Side-chain requirements of a minibinder against a Sphingomonas GAF domain-containing protein

A histidine on a helix, in the company of leucines, alanines and phenylalanines, distinguishes the site considered here on a GAF domain-containing protein from Sphingomonas. Glutamates and arginines add charge to this surface, which is addressed by a helical minibinder of 82 residues. All structures and effects on binding described below come from computation rather than experiment.

Target sequence: MVTEAVRIATLKGYDVLDTTAEPAFDALAHRIATTFAVRSAVVSFIDEDRQWYKARHGVDDPSVHRSLSFCTHSLDSDDVTVVPDARSHPMFRSSPFVTGTAGIRFYAAAPIKALNRARLGTVCIFDPHPRAEGMSEREKRHLSSFAAHVVELLEARRNASRFRARAAGASF

Starting binder sequence: MSEEEREFMDRNSKKMVIKVGLIIMDTSLTDEEIADFIEEAIKDDKLTENVREFLRELAEKVKAGENRLDLFNQALDFYFEL

Folding the sequences together gives this model.
Amino acid sequence: MVTEAVRIATLKGYDVLDTTAEPAFDALAHRIATTFAVRSAVVSFIDEDRQWYKARHGVDDPSVHRSLSFCTHSLDSDDVTVVPDARSHPMFRSSPFVTGTAGIRFYAAAPIKALNRARLGTVCIFDPHPRAEGMSEREKRHLSSFAAHVVELLEARRNASRFRARAAGASF
Amino acid sequence: MSEEEREFMDRNSKKMVIKVGLIIMDTSLTDEEIADFIEEAIKDDKLTENVREFLRELAEKVKAGENRLDLFNQALDFYFEL
């Protein structure tokens, strides 16, 4: 497991935090939500204090404090987390996101894992209807493949910035 | 072609599909700029032929003014089939 300092440095190295919405990430969040037939999906990154949403579908808030984040627990494992009904989960059942108006029941998350194995955040799906059957292994692999795609988007995004900088210089 | 060369071409091809998907969705670029990017990208001799053909067809669809979100989703579908 990488240290928290290395994890944060890796995340900040992508220059993704606190950036404006980008259509490729928004398209991915929408595709995730429709693929799993859920109300809500997010592409999120977790820094020292918060889970910040680079893209969100069916979610109004741009971030959530780290102490309230379900997804912080996904930083501890490479596994897909599946919560069929959050009302039955010992850590989540008392969350205001479960007991309050958001009414979250089904939750799943796949870690976004960088090449150095730093877990930068999660692809999360959640829904007000529970799923007693949880997720099949095929569905878990599919969610993980979206999380892997996010890493490839981060890499491509960084390289595209370099491309535009070089093209501007080459116009000399 | 050695197995090492095939593995590199596969990785390089997957990365190119992702990069093209990102560029297609860039609202600061015109259809002509996106198509030009793809047409230059397919000159890379380290792409597999199936990816080169897919990207060539995608460039034609960009030139034709097809909806960019639809094209992004086609690239995403293709990527997951690789």

In the starting model, target His149 meets Ile18 from the binder's first helix and Leu76 and Tyr79 from its fourth. Binder Leu22, Met25, Phe72 and Phe80 extend the packing, while binder Asp26 and Asp77 form salt bridges with target Arg164 and Arg31, respectively. Each step modifies the best design so far and is judged against it. Substitutions always refer to the binder.

Step 1. The substitution p.Met25Val is computed to be strongly unfavorable. In the first helix, Met25 rests against target Pro23 and Ala24, but with valine the binder cannot be placed reliably. A shorter, β-branched side chain may both lack the reach and suit the helix less well. Methionine stays.

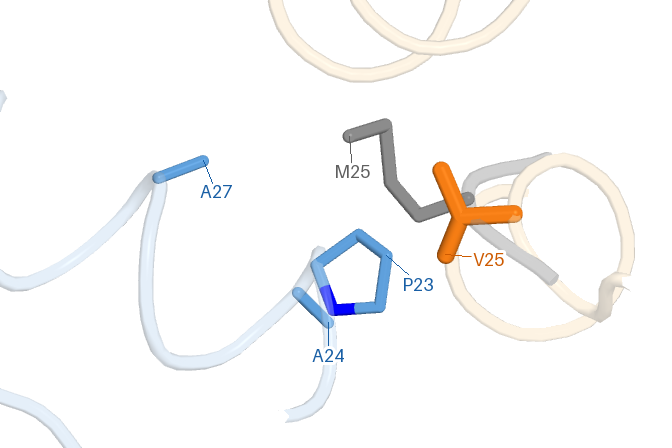
The p.Met25Val site, with the old side chain in gray, the new in orange, and target Pro23, Ala24 and Ala27 in blue. The close-ups each come from a single predicted structure, whose polar contacts are dashed; only those that persist from model to model count as bonds in the text.

Step 2. With p.Tyr79Phe comes a large predicted loss. Tyr79 lies against target His149, and removing its hydroxyl leaves no dependable model of the complex. The original contact does not explain so large an effect, since phenylalanine preserves the ring. The starting design stands.

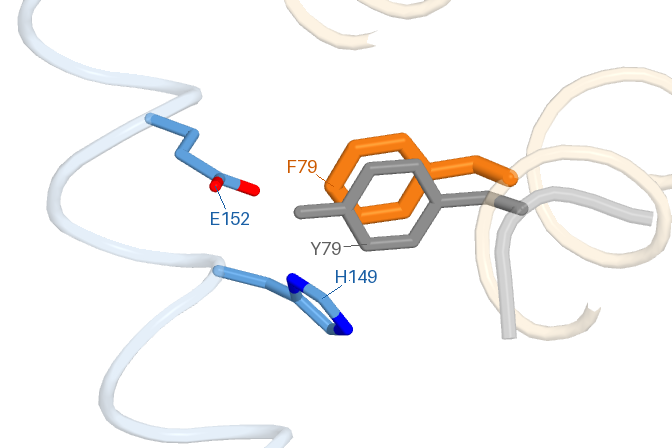
The p.Tyr79Phe substitution beside target His149 and Glu152.

Step 3. Introducing p.Phe72Tyr is expected to enhance affinity. This fourth-helix ring keeps its contacts with target Ala24 and Ala27 and adds a hydrogen bond to the Ala24 backbone, while binder Phe80 now reaches target His149. The hydroxyl plausibly anchors the ring without sacrificing packing. Tyr72 is carried forward.

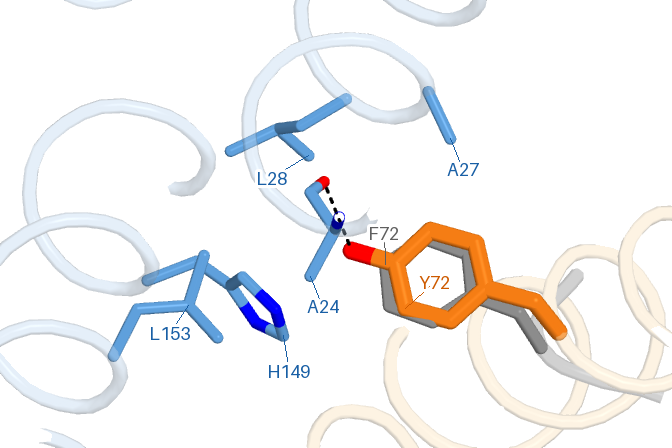
The p.Phe72Tyr substitution among target Ala24, Ala27, Leu28, His149 and Leu153.

Step 4. The change p.Asp26Trp is expected to reduce affinity sharply. It removes the loop carboxylate that pairs with target Arg164, and no trustworthy bound arrangement emerges. Lost charge pairing, the bulk of the indole, or both could be responsible. Asp26 is retained.

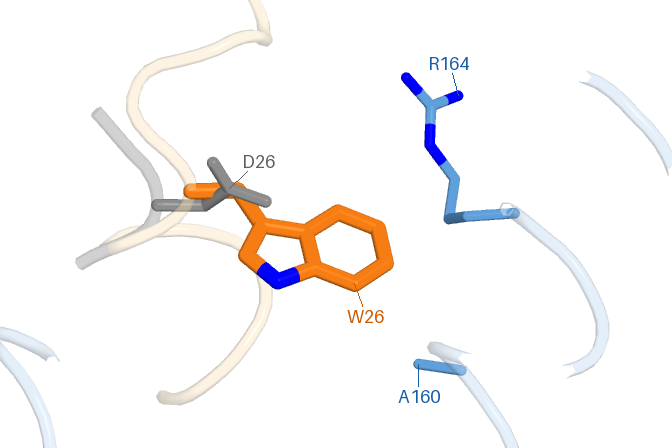
The p.Asp26Trp substitution near target Ala160 and Arg164.

Step 5. Together, p.Leu22Tyr and p.Tyr79Phe yield a large predicted gain. In the first helix, Tyr22 preserves leucine's contacts with target Leu153, Ala156 and Arg157, extends to Ala24 and Ala160, and hydrogen-bonds to target Glu22. Phe79 meets target His149 as tyrosine did, although binder Phe80 loses that contact. Binder Lys15 and Lys19 also settle against target Glu152 and Ala156, respectively. The broader reach of Tyr22 is a plausible explanation, given step 2, but that substitution is not tested alone. Both enter the best design so far.

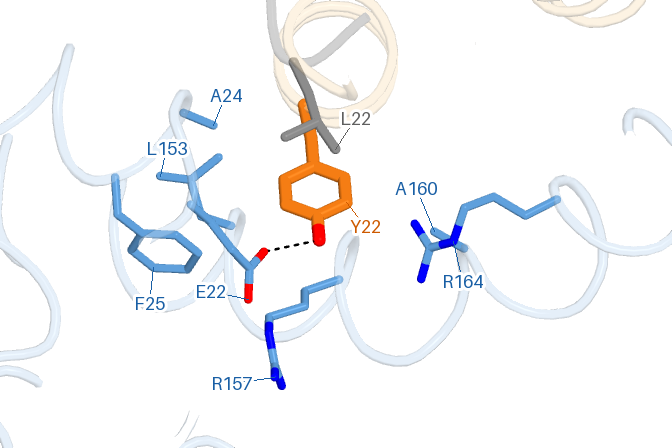
The p.Leu22Tyr substitution with target residues including Glu22, Ala24, Leu153, Arg157 and Ala160.

Step 6. Trimming a first-helix side chain through p.Ile18Val is computed to be favorable. Valine touches target His149, Glu152 and Leu153 just as isoleucine does, so the contacts do not account for the difference. The smaller group may simply fit more comfortably. Val18 is adopted.

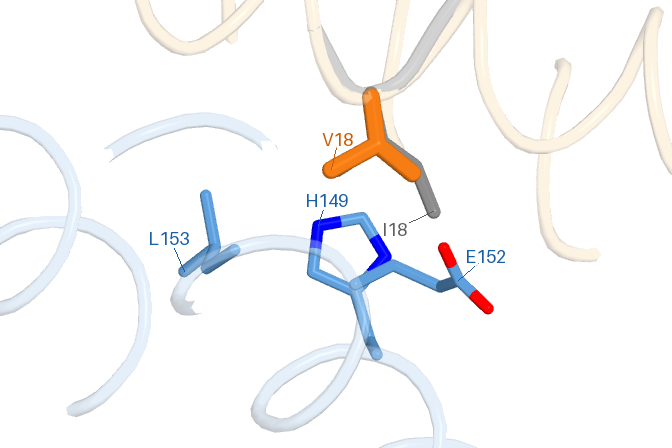
The p.Ile18Val substitution facing target His149, Glu152 and Leu153.

Step 7. For p.Thr27Glu, predicted affinity is essentially unchanged. The loop threonine only grazes target Pro23, whereas glutamate lies more fully against it. Proline offers no complementary charge, which may be why the closer contact brings no evident benefit. Threonine remains.

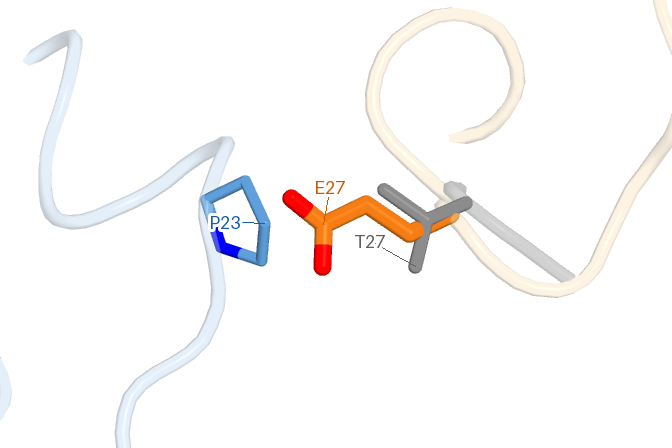
The p.Thr27Glu substitution next to target Pro23.

Step 8. Combining p.Leu69Asn with p.Leu76Ala produces a large predicted loss. Both lie in the fourth helix, where Leu69 merely brushes target Ala27 but Leu76 nestles against target Leu28, Arg31 and His149. The variant has no reliable placement. Removing the more engaged Leu76 seems the likelier cause, although the effects cannot be separated, and both leucines are kept.

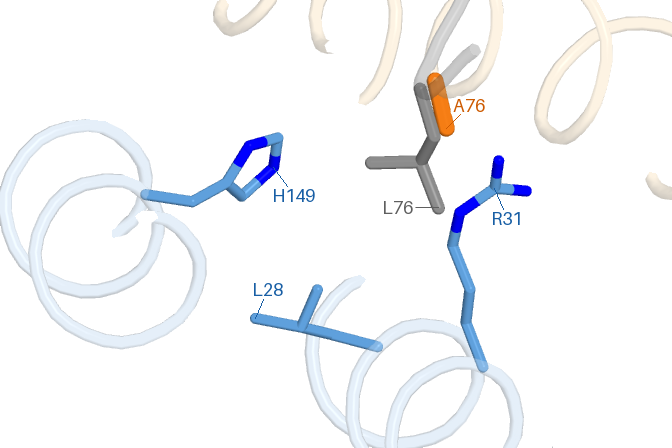
The p.Leu76Ala substitution with target Leu28, Arg31 and His149.

Step 9. The truncation p.Tyr22Ala is computed to be highly unfavorable. The hydrogen bond to target Glu22 and the broad packing disappear, leaving only faint contact with target Ala24 and Leu153. This single substitution supports a major role for the tyrosine, which apparently fills a space that a methyl group cannot span. Tyr22 stays.

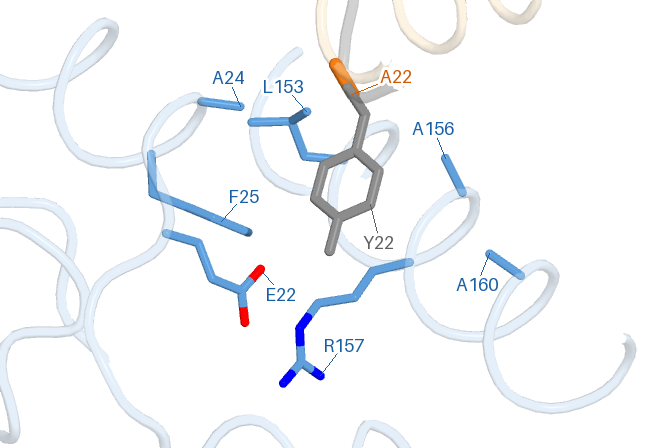
The p.Tyr22Ala site amid target residues including Glu22, Ala24, Leu153 and Arg157.

Step 10. Making p.Tyr72Leu is expected to reduce affinity greatly. Leucine still touches target Ala27 but neither bonds to nor rests on Ala24. The surroundings shift too: binder Met25 loses target Ala24, and binder Leu76 exchanges target Leu28 and His149 for Ala27. New interactions, namely binder Leu29 against target Arg164 and a backbone hydrogen bond between binder Asn73 and target Arg31, evidently do not compensate. The variant is discarded.

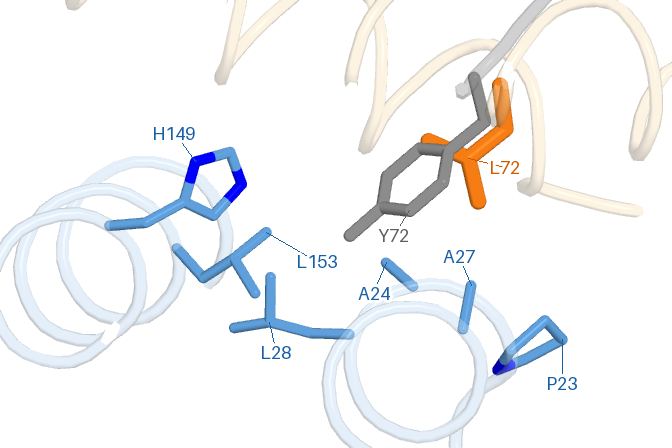
The p.Tyr72Leu substitution with target residues including Ala24, Ala27, Leu28 and His149.

Step 11. At the same position, p.Tyr72Gln gives a large predicted loss. Where tyrosine bonds to the target Ala24 backbone and covers Ala24 and Ala27, glutamine yields no credible complex from which to read contacts. Its amide can donate hydrogen bonds, so that ability alone appears insufficient without the ring's reach and rigidity. Tyrosine is retained.

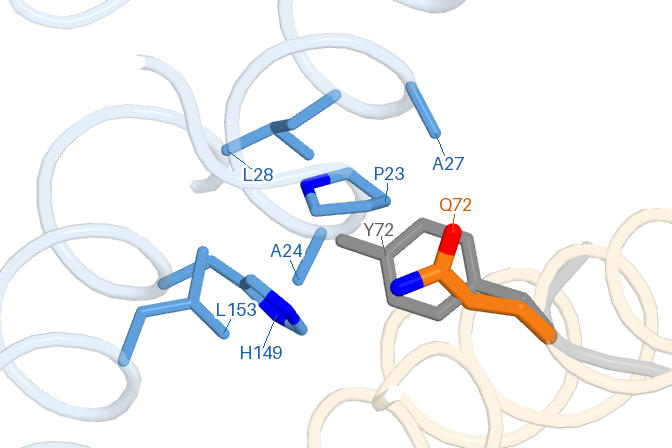
The p.Tyr72Gln variant superimposed on the earlier design's pose, near target Pro23, Ala24, Ala27 and Leu28.

Step 12. The pair p.Thr27Ile and p.Tyr72Gln is computed to be unfavorable. Ile27, like threonine, scarcely reaches target Pro23. Gln72 makes only glancing contact with target Ala24, Ala27 and His149 and lacks the backbone hydrogen bond. The predicted loss is smaller than with glutamine alone, for reasons the contacts leave unclear. Neither substitution is kept.

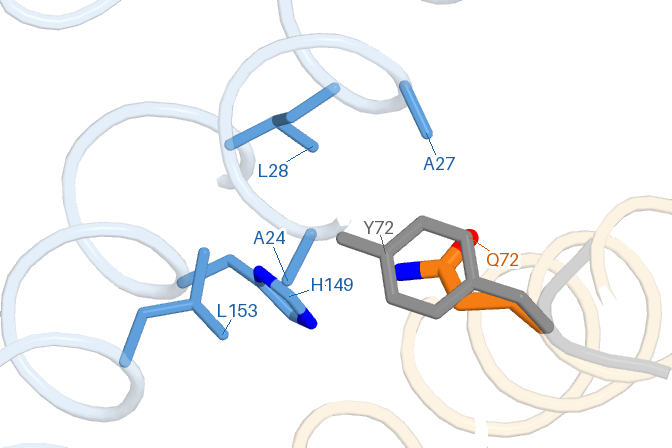
The p.Tyr72Gln substitution among target Ala24, Ala27, Leu28, His149 and Leu153.

Step 13. The substitution p.Lys19Asn is computed to be roughly neutral. Either first-helix side chain leans on target Ala156, suggesting that this contact needs neither lysine's length nor its charge. Elsewhere, binder Phe80 regains target His149 while binder Lys15 leaves target Glu152. The best design so far keeps Lys19.

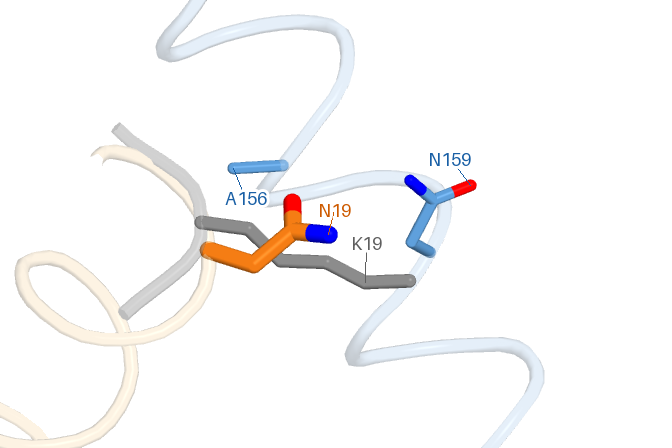
The p.Lys19Asn substitution beside target Ala156 and Asn159.

Step 14. From p.Val18His follows a large predicted loss. The new histidine hydrogen-bonds to target His149 and still lies against it and Glu152, but gives up target Leu153. Binder Phe79 also loses its contact with target His149. A bulkier, polar ring probably disturbs packing that is worth more than the added bond. Val18 remains.

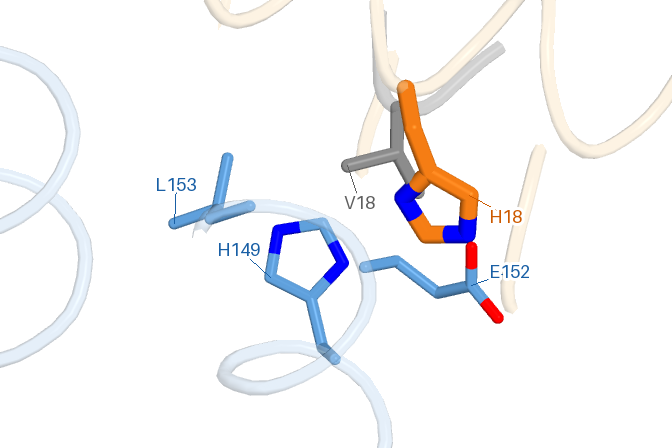
The p.Val18His substitution facing target His149, Glu152 and Leu153.

Step 15. Jointly, p.Tyr22Lys and p.Phe37Tyr are expected to reduce affinity. Lys22 maintains contact with target Leu153, Ala156 and Arg157, presumably through its aliphatic stem, but loses Ala24, Ala160 and the bond to target Glu22. In the second helix, Phe37 rests on target Phe163, whereas Tyr37 finds no lasting partner on the target. Binder Lys19 also parts from target Ala156. Either substitution could contribute, and neither is adopted.

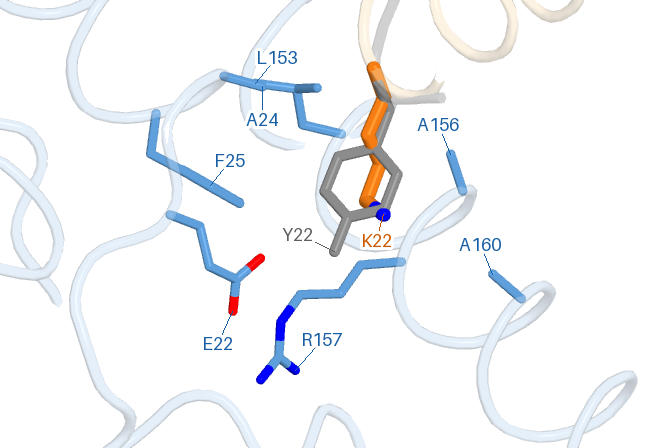
The p.Tyr22Lys substitution with target residues including Glu22, Leu153, Ala156 and Arg157.

Step 16. Pairing p.Leu29Asn with p.Phe79Tyr leaves predicted affinity about the same. The loop residue loses its marginal contact with target Phe163. Tyr79 meets target His149 as phenylalanine does, and binder Phe80 joins it there. Unless the two effects cancel, either ring seems acceptable at position 79 in this background, in contrast to step 2. The best design so far is unchanged.

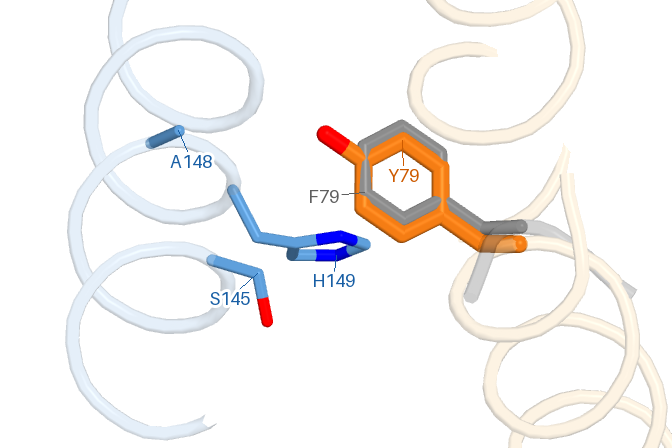
The p.Phe79Tyr substitution beside target Ser145, Ala148 and His149.

The best design overall is therefore that of step 6, carrying p.Ile18Val, p.Leu22Tyr, p.Phe72Tyr and p.Tyr79Phe. Its interface is modelled with confidence, and it represents a large predicted gain over the start.

Final binder sequence: MSEEEREFMDRNSKKMVVKVGYIIMDTSLTDEEIADFIEEAIKDDKLTENVREFLRELAEKVKAGENRLDLYNQALDFFFEL

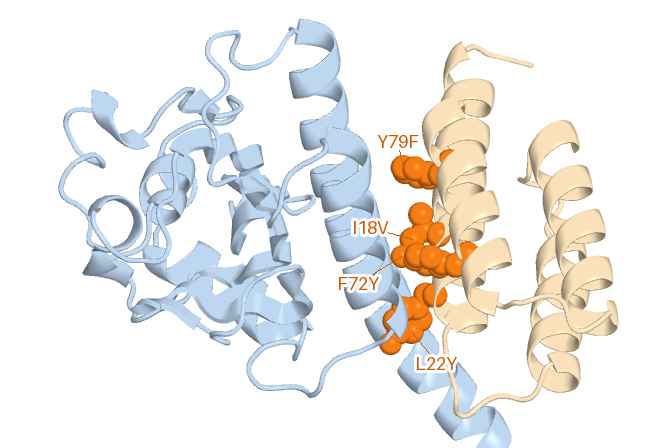
The whole final complex, with the target in pale blue, the binder in pale orange, and side chains that differ from the start as orange spheres.

Against this target, the predictions favor a binder whose first and fourth helices carry tyrosines at positions 22 and 72, each combining ring packing with a hydrogen bond, to target Glu22 and the target Ala24 backbone respectively. Around target His149 they favor a compact valine at binder position 18, probably leucine at 76, and an aromatic ring at 79, where the value of a hydroxyl seems to depend on context. They also support keeping binder Met25 against target Pro23 and Ala24, and binder Asp26 opposite target Arg164. Binder Phe37 on target Phe163, Asp77 on target Arg31 and Phe80 on target Ser145 and Phe146 extend the modelled interface, although none is probed alone. Binder positions 19, 27 and 29 appear more tolerant. The predictions argue against replacing either tyrosine with the nonaromatic residues tried, shortening Met25 to valine, trading the Asp26 charge for bulk, or gaining a hydrogen bond at position 18 at the expense of nonpolar packing.